# Designing an antibody Fv against a cyanobacterial DUF2949 protein

The surface this binder covers is built from helices and loops, where aromatic and aliphatic side chains lie among polar groups. It belongs to a DUF2949 domain-containing protein from Cyanobacteriota, and the sequence shown may be one domain of that protein.

Target sequence: MTANRYQQLIDFLTQEVGISTESINIALKSCQQQQGPLPMILWQYGLITLEQLNEVFHWIETSFGPDETYNITINCEK

Starting antibody Fv: VH: QVQLVQSGAEVKKPGASVKVSCKASGYSITDYGIGWFRQAPGQGLEWIGDIIVLYGNTNYNEIFKGKATMTADTSTNTAYMELSSLRSEDTAVYYCSRSLQLPILEYWGQGTLVTVSS VL: DIQMTQRPDSLSASVGDRVTMSCKSSQSVPLNNDGKYRLTWYQQKPGQPPKLLIYWASTRYSGVPDRFSGSGSGTDFTFTISSLQPEDIATYYCQNGFGPTLTFGQGTKVEIK

Here is the predicted structure of the unmutated complex.
């Protein structure tokens, strides 16, 4: 379940938000060290704007439910 | 008109703590990231960390983890940075800055001089 | 660790001179989604906060005069003042946003002869 949601997030980032695969890979490498949620790592690395970050969290809420948005539970530990 | 207005200069003794405020006007601090920096006398700029107020997410420079704490109060539109266990080498001008996308730092507060002396 | 090295540490030039300074990153500066380098230049006058001049290596921020420009790629970047003015006396900093870490160069101080 978590792995499927994680892949859906990656697909949204690349296909709808337009984040490059190289940028995703940069963020994924950092996630293992920082254990932060992938959208926050993308922000921290300057790979998305705050507007795009808001778009991503809105998509998470509409796709997985409002508790996921506020908990920021999708992270890179796996 | 976008402004970041910081609290006034502080003189502290070693071992004390200081809390610097950064009040935003002309926009809501929930709409932008806020970064914190310092500059020792005659030296360059050093990044302390940043905060996304809306989400409560913080990111610290490793050398400031456990020493700096960033918070915000949305009801007063004010960000805060607290340094603990002050030492003389913490003497610096401390800045807040606003960013829509890192590393672009568009607006800066006027700076807060913190002097740590015995 | 990322290191940003600026050269020279200081320079002195006459009004109207072309001024050039360099910024070298210890690692390749990352690209944004549009393929532009995430490198920023700031001006700081004594007693003032830094002022944003150039972002994405070569994009002038709104209201910045045309005499200021940036260029470069990879690890090597250049900032140019095409015709130095008296109000350009300042220290200039480059900044790299490599990951969550923001790193500044040590600065290049510009003075008028």
């Amino acid at each position: 379940m978590t792995a499927n949601r994680y892949q859906q997030l990656i697909d949204f980032l690349t296909q709808e938000v337009g984040i490059s695969t190289e940028s995703i890979n940069i963020a994924l490498k950092s996630c293992q060290q920082q254990q932060g949620p992938l959208p926050m790592i993308l922000w921290q690395y300057g790979l998305i704007t705050l507007e795009q970050l808001n778009e991503v969290f809105h998509w998470i809420e509409t796709s997985f439910g409002p508790d996921e948005t506020y908990n920021i539970t999708i992270n890179c530990e796996k | 008109q976008v402004q970041l207005v910081q609290s006034g200069a502080e003189v502290k003794k070693p071992g004390a703590s200081v809390k610097v405020s950064c009040k935003a006007s002309g926009y809501s601090i929930t709409d932008y990231g806020i970064g914190w920096f310092r500059q020792a006398p005659g030296q360059g700029l050093e990044w302390i960390g940043d905060i996304i107020v809306l989400y409560g997410n913080t990111n610290y420079n490793e050398i400031f983890k456990g020493k700096a704490t960033m918070t915000a109060d949305t009801s007063t539109n004010t960000a805060y940075m607290e340094l603990s266990s002050l030492r003389s080498e913490d003497t610096a001008v401390y800045y807040c800055s606003r960013s829509l996308q890192l590393p672009i730092l568009e607006y800066w507060g006027q700076g807060t001089l913190v002097t740590v002396s015995s | 660790d990322i290191q940003m090295t600026q050269r020279p540490d200081s320079l002195s030039a006459s009004v109207g001179d072309r001024v050039t300074m360099s910024c070298k990153s210890s690692q390749s500066v990352p690209l944004n989604n549009d393929g532009k380098y995430r490198l920023t230049w700031y001006q700081q006058k004594p007693g003032q906060p830094p002022k944003l001049l150039i972002y994405w290596a070569s994009t002038r921020y709104s209201g910045v005069p045309d005499r200021f420009s940036g260029s470069g790629s990879g690890t090597d970047f250049t900032f140019t003042i095409s015709s130095l003015q008296p109000e350009d006396i300042a220290t200039y900093y480059c900044q790299n946003g490599f990951g969550p870490t923001l790193t500044f160069g040590q600065g290049t101080k510009v003075e008028i002869k």

All structures and outcomes here are computed rather than measured, so real binding may differ.

Binder residues carry H: for the heavy chain or L: for the light chain, and residues without a prefix belong to the target. Numbering runs sequentially along each chain and follows no antibody scheme. Each variant is made from, and compared with, the baseline, meaning the best design so far.

## 1. L:Gly97 to Leu

Q: Does L:Gly97 to Leu make the binder–target association less stable?

A: No, the predicted association becomes far more stable. The starting design has no reliable placement on the target, whereas this variant docks with L:Leu97, in CDR-L3, against Tyr45. Leucine probably helps by offering the aromatic ring a nonpolar surface that glycine lacks. This variant becomes the baseline.

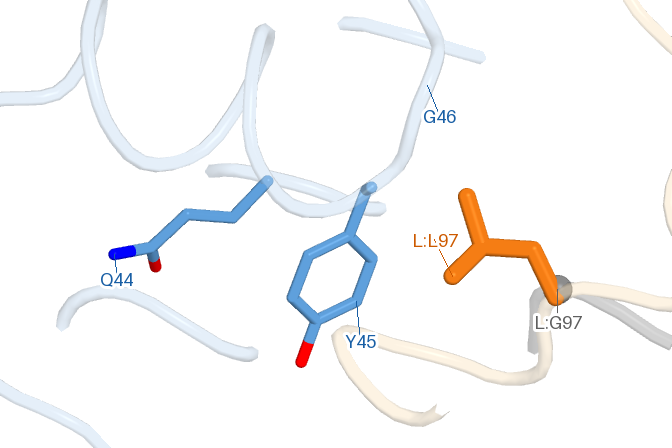
L:Gly97 to Leu, with the old residue in gray, the new side chain in orange and target Gln44, Tyr45 and Gly46 in blue. These views use one predicted model apiece and draw its polar contacts as dashes; a bond that most other predictions lack is treated as absent in the text.

## 2. H:Tyr55 to Leu

Q: Would the H:Tyr55 to Leu variant outcompete the baseline for the target?

A: No, it is predicted to lose by a wide margin. In the baseline, H:Tyr55 of CDR-H2 rests against Met40, Leu53 and Phe57 and hydrogen-bonds to Asn54. With leucine, no convincing complex emerges, which suggests that hydrophobic character alone does not satisfy this patch. Tyrosine stays.

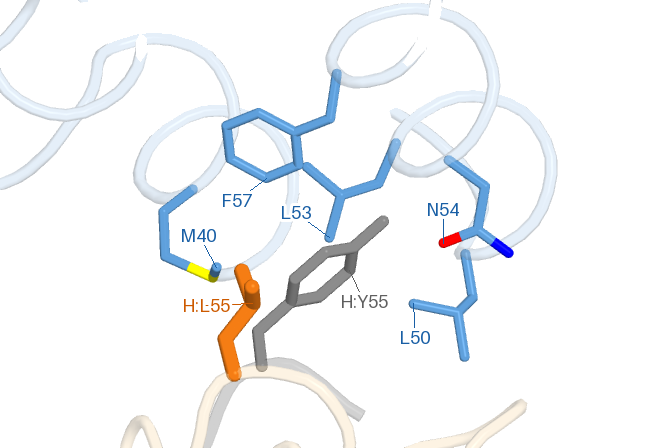
H:Tyr55 to Leu, laid onto the baseline's pose beside target Met40, Leu53, Asn54 and Phe57.

## 3. H:Tyr55 to His, H:Asn57 to Asp, L:Asn33 to Gly

Q: Does the Fv bind better with H:Tyr55 to His, H:Asn57 to Asp and L:Asn33 to Gly?

A: No, predicted binding is far worse, and the baseline stands. Besides the tyrosine, this variant replaces H:Asn57, which touches Met40 and hydrogen-bonds to Gln44. It also removes the side chain of L:Asn33 in CDR-L1, a residue that lies against Ile19 and hydrogen-bonds to Ser23 and the backbone of Ser20 and Leu47. The variant cannot be placed reliably, and the blame cannot be divided among its substitutions.

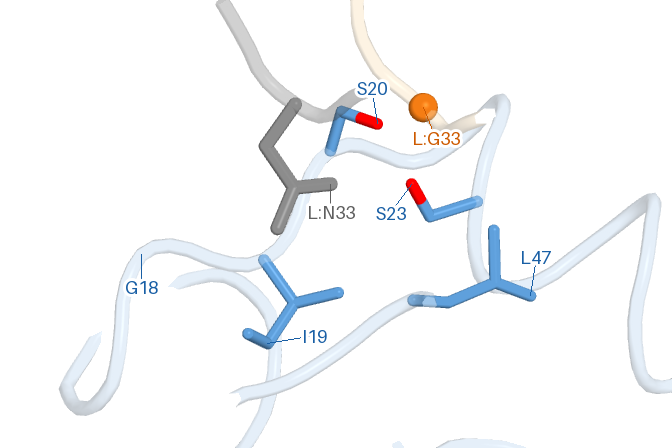
L:Asn33 to Gly, with target Ile19, Ser20, Ser23 and Leu47.

## 4. H:Leu54 to Lys, H:Tyr55 to Phe, L:Leu97 to Tyr

Q: How does a variant with H:Leu54 to Lys, H:Tyr55 to Phe and L:Leu97 to Tyr bind compared with the baseline?

A: It is expected to bind far more weakly and is dropped. H:Leu54 in CDR-H2 only grazes Asn54, but the other substitutions alter established contacts: phenylalanine lacks the hydroxyl of H:Tyr55, and tyrosine is bulkier than the leucine beside Tyr45. Either could matter, although there is no trustworthy structure of the variant to show how.

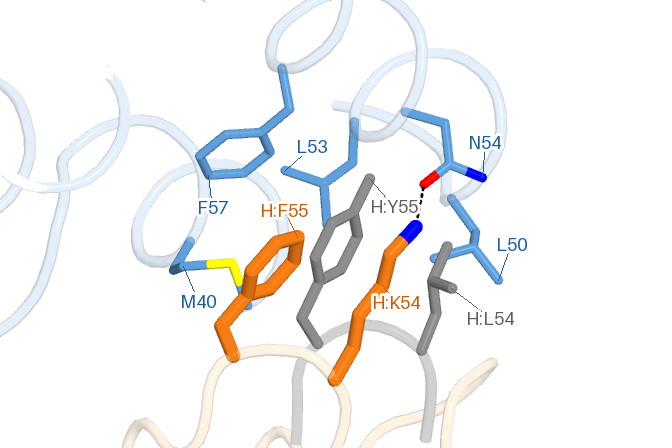
H:Tyr55 to Phe and H:Leu54 to Lys, with target Met40, Leu53, Asn54 and Phe57.

## 5. H:Leu54 to Glu, H:Tyr55 to Ile

Q: Do H:Leu54 to Glu and H:Tyr55 to Ile make the association less stable?

A: Yes, the modelled association is much less stable, with no clear binding arrangement. Glutamate puts a charge at a marginal contact, while isoleucine offers neither a ring for the hydrophobic patch nor a hydroxyl for Asn54. Given variant 2, losing the tyrosine seems the likelier cause. Neither substitution is kept.

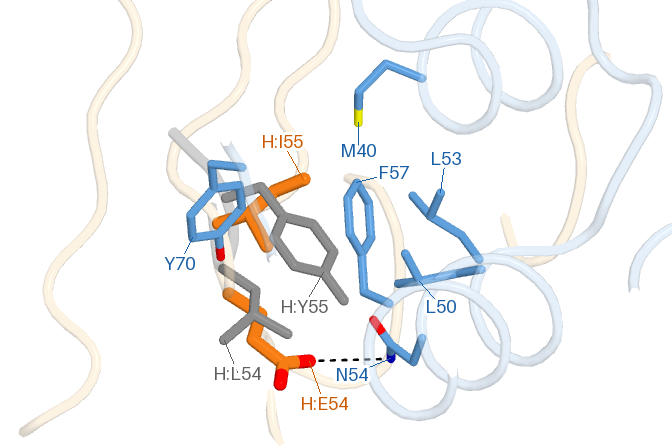
H:Tyr55 to Ile and H:Leu54 to Glu, with target Met40, Asn54, Phe57 and Tyr70.

## 6. H:Tyr55 to Phe, L:Leu97 to Ile

Q: Would a variant with H:Tyr55 to Phe and L:Leu97 to Ile outcompete the baseline?

A: No, the prediction puts it far behind, so the baseline holds. H:Phe55 still meets Met40, Leu53 and Phe57 and also reaches Tyr70, but the hydrogen bond to Asn54 is gone. L:Ile97 remains against Tyr45. Elsewhere, L:Pro100 gains contact with Gln44, and H:Ile52 parts from Met40. With so much packing preserved, the missing hydrogen bond is a reasonable suspect, though isoleucine's shape may contribute.

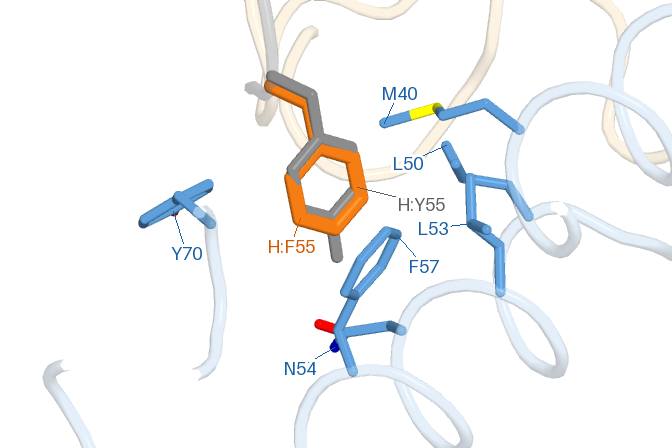
H:Tyr55 to Phe, with target Met40, Leu53, Asn54, Phe57 and Tyr70.

## 7. L:Leu97 to Val

Q: Does the Fv bind the target better with L:Leu97 to Val?

A: No, computed binding is far worse, and the Fv no longer docks convincingly. Valine is nonpolar too, but it is shorter and branches closer to the backbone, so it may fail to cover Tyr45 as leucine does. Leucine is retained.

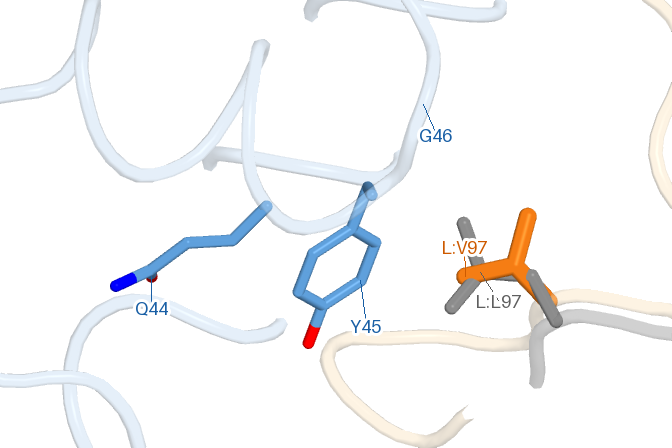
L:Leu97 to Val, with target Gln44, Tyr45 and Gly46.

## 8. H:Leu100 to Asp, L:Arg38 to Ser, L:Gly99 to Leu

Q: How does binding compare with the baseline after H:Leu100 to Asp, L:Arg38 to Ser and L:Gly99 to Leu?

A: It is predicted to be weaker, and the variant is set aside. In CDR-H3, H:Asp100 keeps the main-chain hydrogen bond with Leu50 but leans on Thr49 instead of Glu51. In CDR-L1, serine gives up the hydrogen bond from L:Arg38 to the Tyr45 backbone. In CDR-L3, L:Leu99 presses on Tyr45, which glycine only brushes. H:Gln101 also gains contact with Gly46, and L:Pro100 with Gln34. Added contacts therefore need not mean improvement, though no single substitution can be blamed.

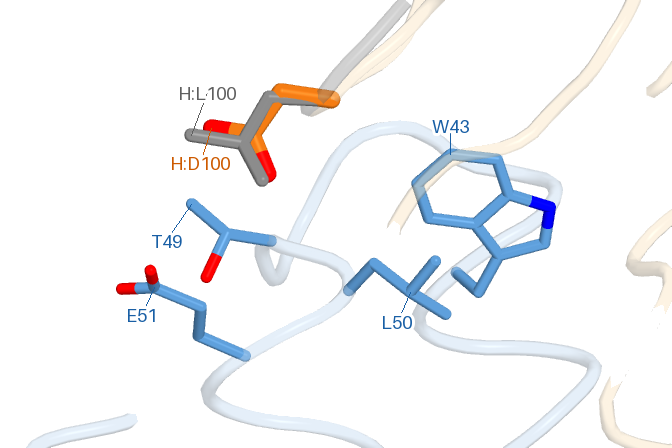
H:Leu100 to Asp, with target Trp43, Thr49, Leu50 and Glu51.

## 9. H:Tyr55 to Phe

Q: Does H:Tyr55 to Phe on its own make the association less stable?

A: Yes, predicted stability falls sharply, and the Fv's placement becomes uncertain. Only the hydroxyl is removed, which points to the hydrogen bond with Asn54 as an important anchor. This substitution could by itself account for variants 4 and 6, so they say little about their other substitutions. The baseline is unchanged.

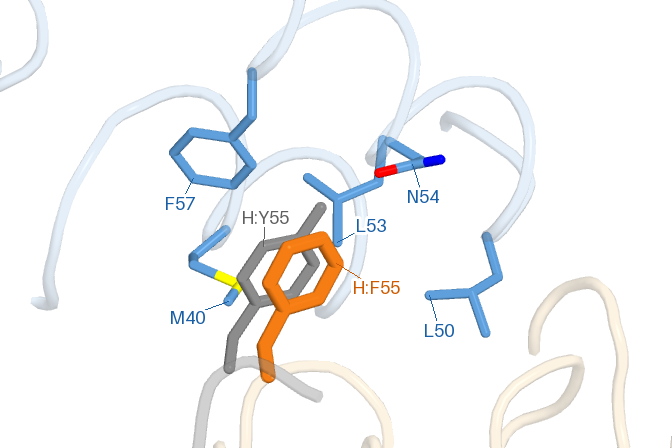
H:Tyr55 to Phe, with target Met40, Leu50, Leu53, Asn54 and Phe57.

## 10. H:Leu100 to Glu, H:Leu102 to Arg

Q: Would a variant with H:Leu100 to Glu and H:Leu102 to Arg outcompete the baseline?

A: Yes, by the prediction it plausibly would. In CDR-H3, H:Arg102 preserves leucine's packing against Trp43 and Gln44 and adds a hydrogen bond to the Gln44 backbone, roles suited to its aliphatic stem and polar tip. H:Glu100 keeps the main-chain bond with Leu50 and now lies against Thr49, although its charge sits near the similarly negative Glu51. The new contacts may outweigh that repulsion, but neither substitution is tested alone. Both enter the baseline.

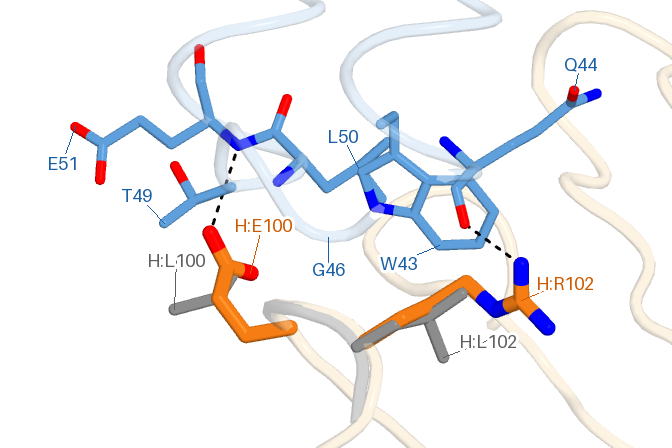
H:Leu100 to Glu and H:Leu102 to Arg, with target Trp43, Gln44, Thr49, Leu50 and Glu51.

## 11. H:Tyr55 to Val

Q: Does the Fv bind the target better with H:Tyr55 to Val?

A: No, modelled binding is far worse. Valine touches only Phe57, giving up Met40, Leu53 and the hydrogen bond to Asn54. It appears too small to span the patch, and its side chain cannot hydrogen-bond. The baseline keeps its tyrosine.

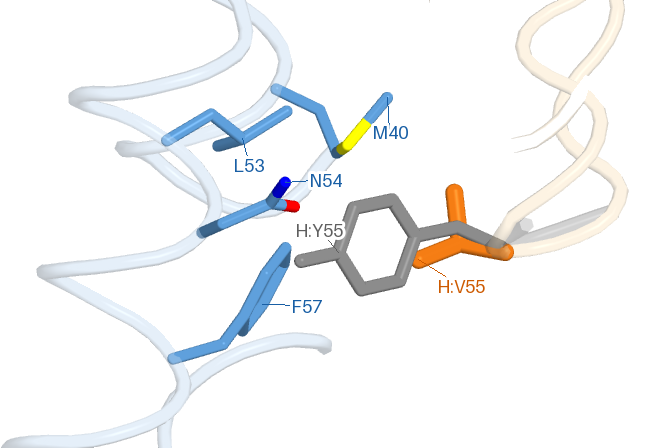
H:Tyr55 to Val, with target Met40, Leu53, Asn54 and Phe57.

## 12. H:Gly33 to Ala

Q: How does the H:Gly33 to Ala variant bind compared with the baseline?

A: It is expected to bind about as well. H:Gly33 in CDR-H1 skims Trp43 and Leu50, while alanine settles against Trp43. There seems to be room for a methyl group but little to gain from it, and glycine remains.

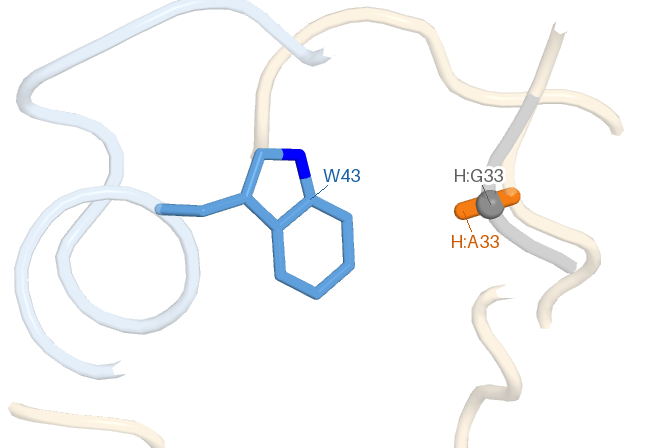
H:Gly33 to Ala, with target Trp43.

## 13. H:Asp31 to Glu, H:Gln101 to His

Q: Do H:Asp31 to Glu and H:Gln101 to His make the association less stable?

A: No, computed stability is about the same. Either acidic residue at H:31 in CDR-H1 scarcely reaches Leu50. Histidine at H:101 preserves glutamine's hydrogen bond to the Gly46 backbone and its contact with Thr49, while trading packing against Ile48 for Gly46. The exchange looks roughly even, and neither substitution is carried forward.

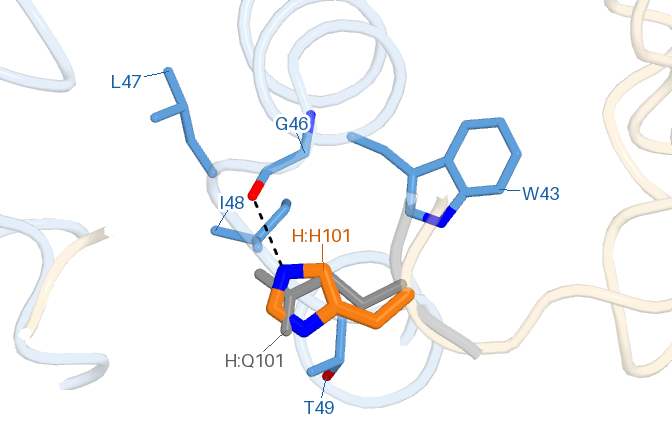
H:Gln101 to His, with target Gly46, Ile48 and Thr49.

## 14. H:Leu54 to Lys, H:Asn57 to Asp, L:Arg38 to Leu

Q: Would a variant with H:Leu54 to Lys, H:Asn57 to Asp and L:Arg38 to Leu outcompete the baseline?

A: Yes, it is predicted to come out ahead. H:Asp57 stays against Met40 but exchanges the hydrogen bond to Gln44 for packing and a hydrogen bond with Tyr70, which H:Tyr55 now contacts too. H:Lys54, like leucine, only grazes Asn54. L:Leu38 loses arginine's bond to the Tyr45 backbone and just brushes Tyr45 and Gly46. A carboxylate is a good partner for a tyrosine hydroxyl, so engaging Tyr70 may explain the gain, but credit belongs to the set. All three join the baseline.

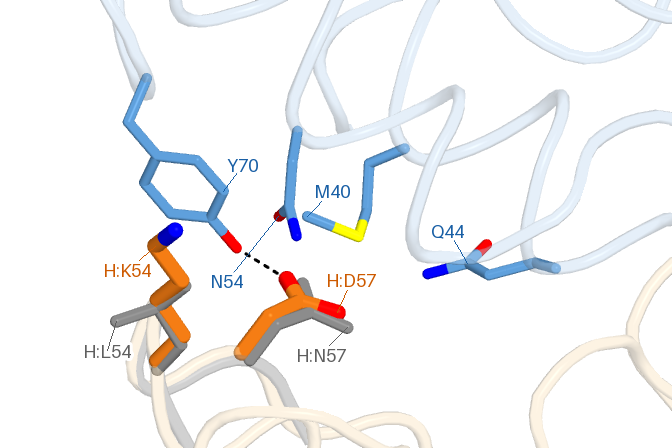
H:Asn57 to Asp and H:Leu54 to Lys, with target Met40, Gln44, Asn54 and Tyr70.

## 15. L:Leu31 to Ile, L:Asn32 to Asp, L:Gly99 to Ser

Q: Does the Fv bind better with L:Leu31 to Ile, L:Asn32 to Asp and L:Gly99 to Ser?

A: No, predicted binding is far worse, and the baseline stays. The CDR-L1 positions remain peripheral, L:31 near Leu47 and L:32 near Gly46 and Leu47. L:Ser99 sits more firmly on Tyr45 than glycine does, but L:Pro100 loses its contact with that residue, and H:Gln101 no longer packs against Ile48 and Thr49. These modest substitutions may shift how neighboring loops seat, though the contacts do not reveal which is responsible.

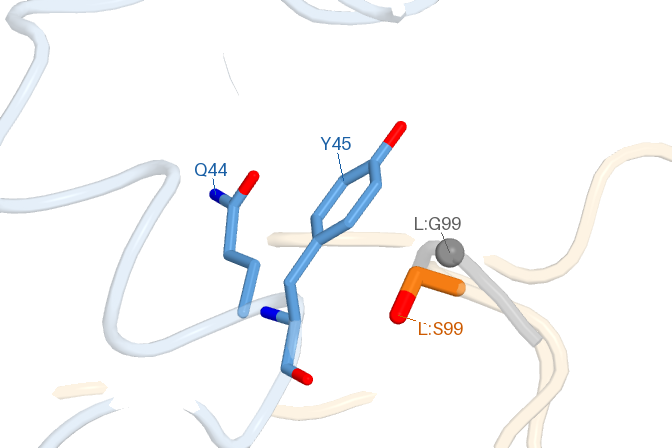
L:Gly99 to Ser, with target Gln44 and Tyr45.

## What this target wants from a binder

The best design is variant 14, predicted to bind far better than the start, with moderate confidence in its modelled interface. It carries H:Leu54 to Lys, H:Asn57 to Asp, H:Leu100 to Glu, H:Leu102 to Arg, L:Arg38 to Leu and L:Gly97 to Leu.

Final sequence: VH: QVQLVQSGAEVKKPGASVKVSCKASGYSITDYGIGWFRQAPGQGLEWIGDIIVKYGDTNYNEIFKGKATMTADTSTNTAYMELSSLRSEDTAVYYCSRSEQRPILEYWGQGTLVTVSS VL: DIQMTQRPDSLSASVGDRVTMSCKSSQSVPLNNDGKYLLTWYQQKPGQPPKLLIYWASTRYSGVPDRFSGSGSGTDFTFTISSLQPEDIATYYCQNLFGPTLTFGQGTKVEIK

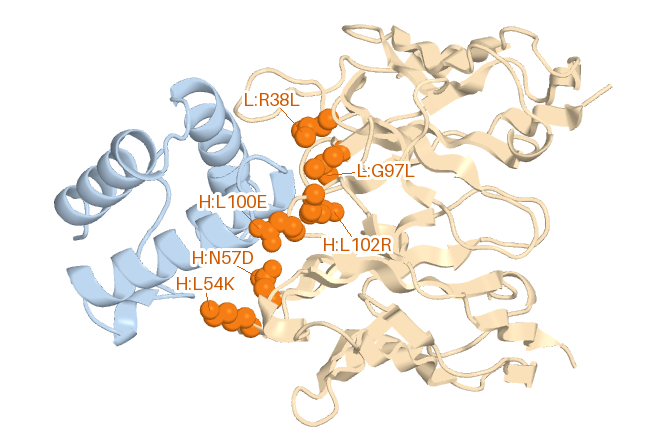
The final complex, with the target in pale blue, the binder in pale orange and side chains that differ from the start as orange spheres.

The predictions most clearly favor tyrosine at H:55, covering Met40, Leu53 and Phe57 while hydrogen-bonding to Asn54, and leucine at L:97 against Tyr45. Nonpolar support comes from H:Ile52 on Met40, Trp43 and Leu50, and from L:Pro100 on Tyr45, though neither is varied.

Around these, the predictions favor polar residues that both pack and hydrogen-bond: aspartate at H:57 beside Tyr70, glutamate at H:100 along Thr49 and Leu50, glutamine or histidine at H:101 by Gly46, arginine at H:102 over Trp43 and Gln44, and asparagine at L:33 by Ser20 and Ser23. These preferences rest on combined substitutions and are less certain.

The predictions argue against replacing H:Tyr55, even with phenylalanine, and against shrinking L:Leu97 to valine or glycine. Enlarging L:Gly99 also deserves caution, since both variants that do so fare worse, although each carries other substitutions as well.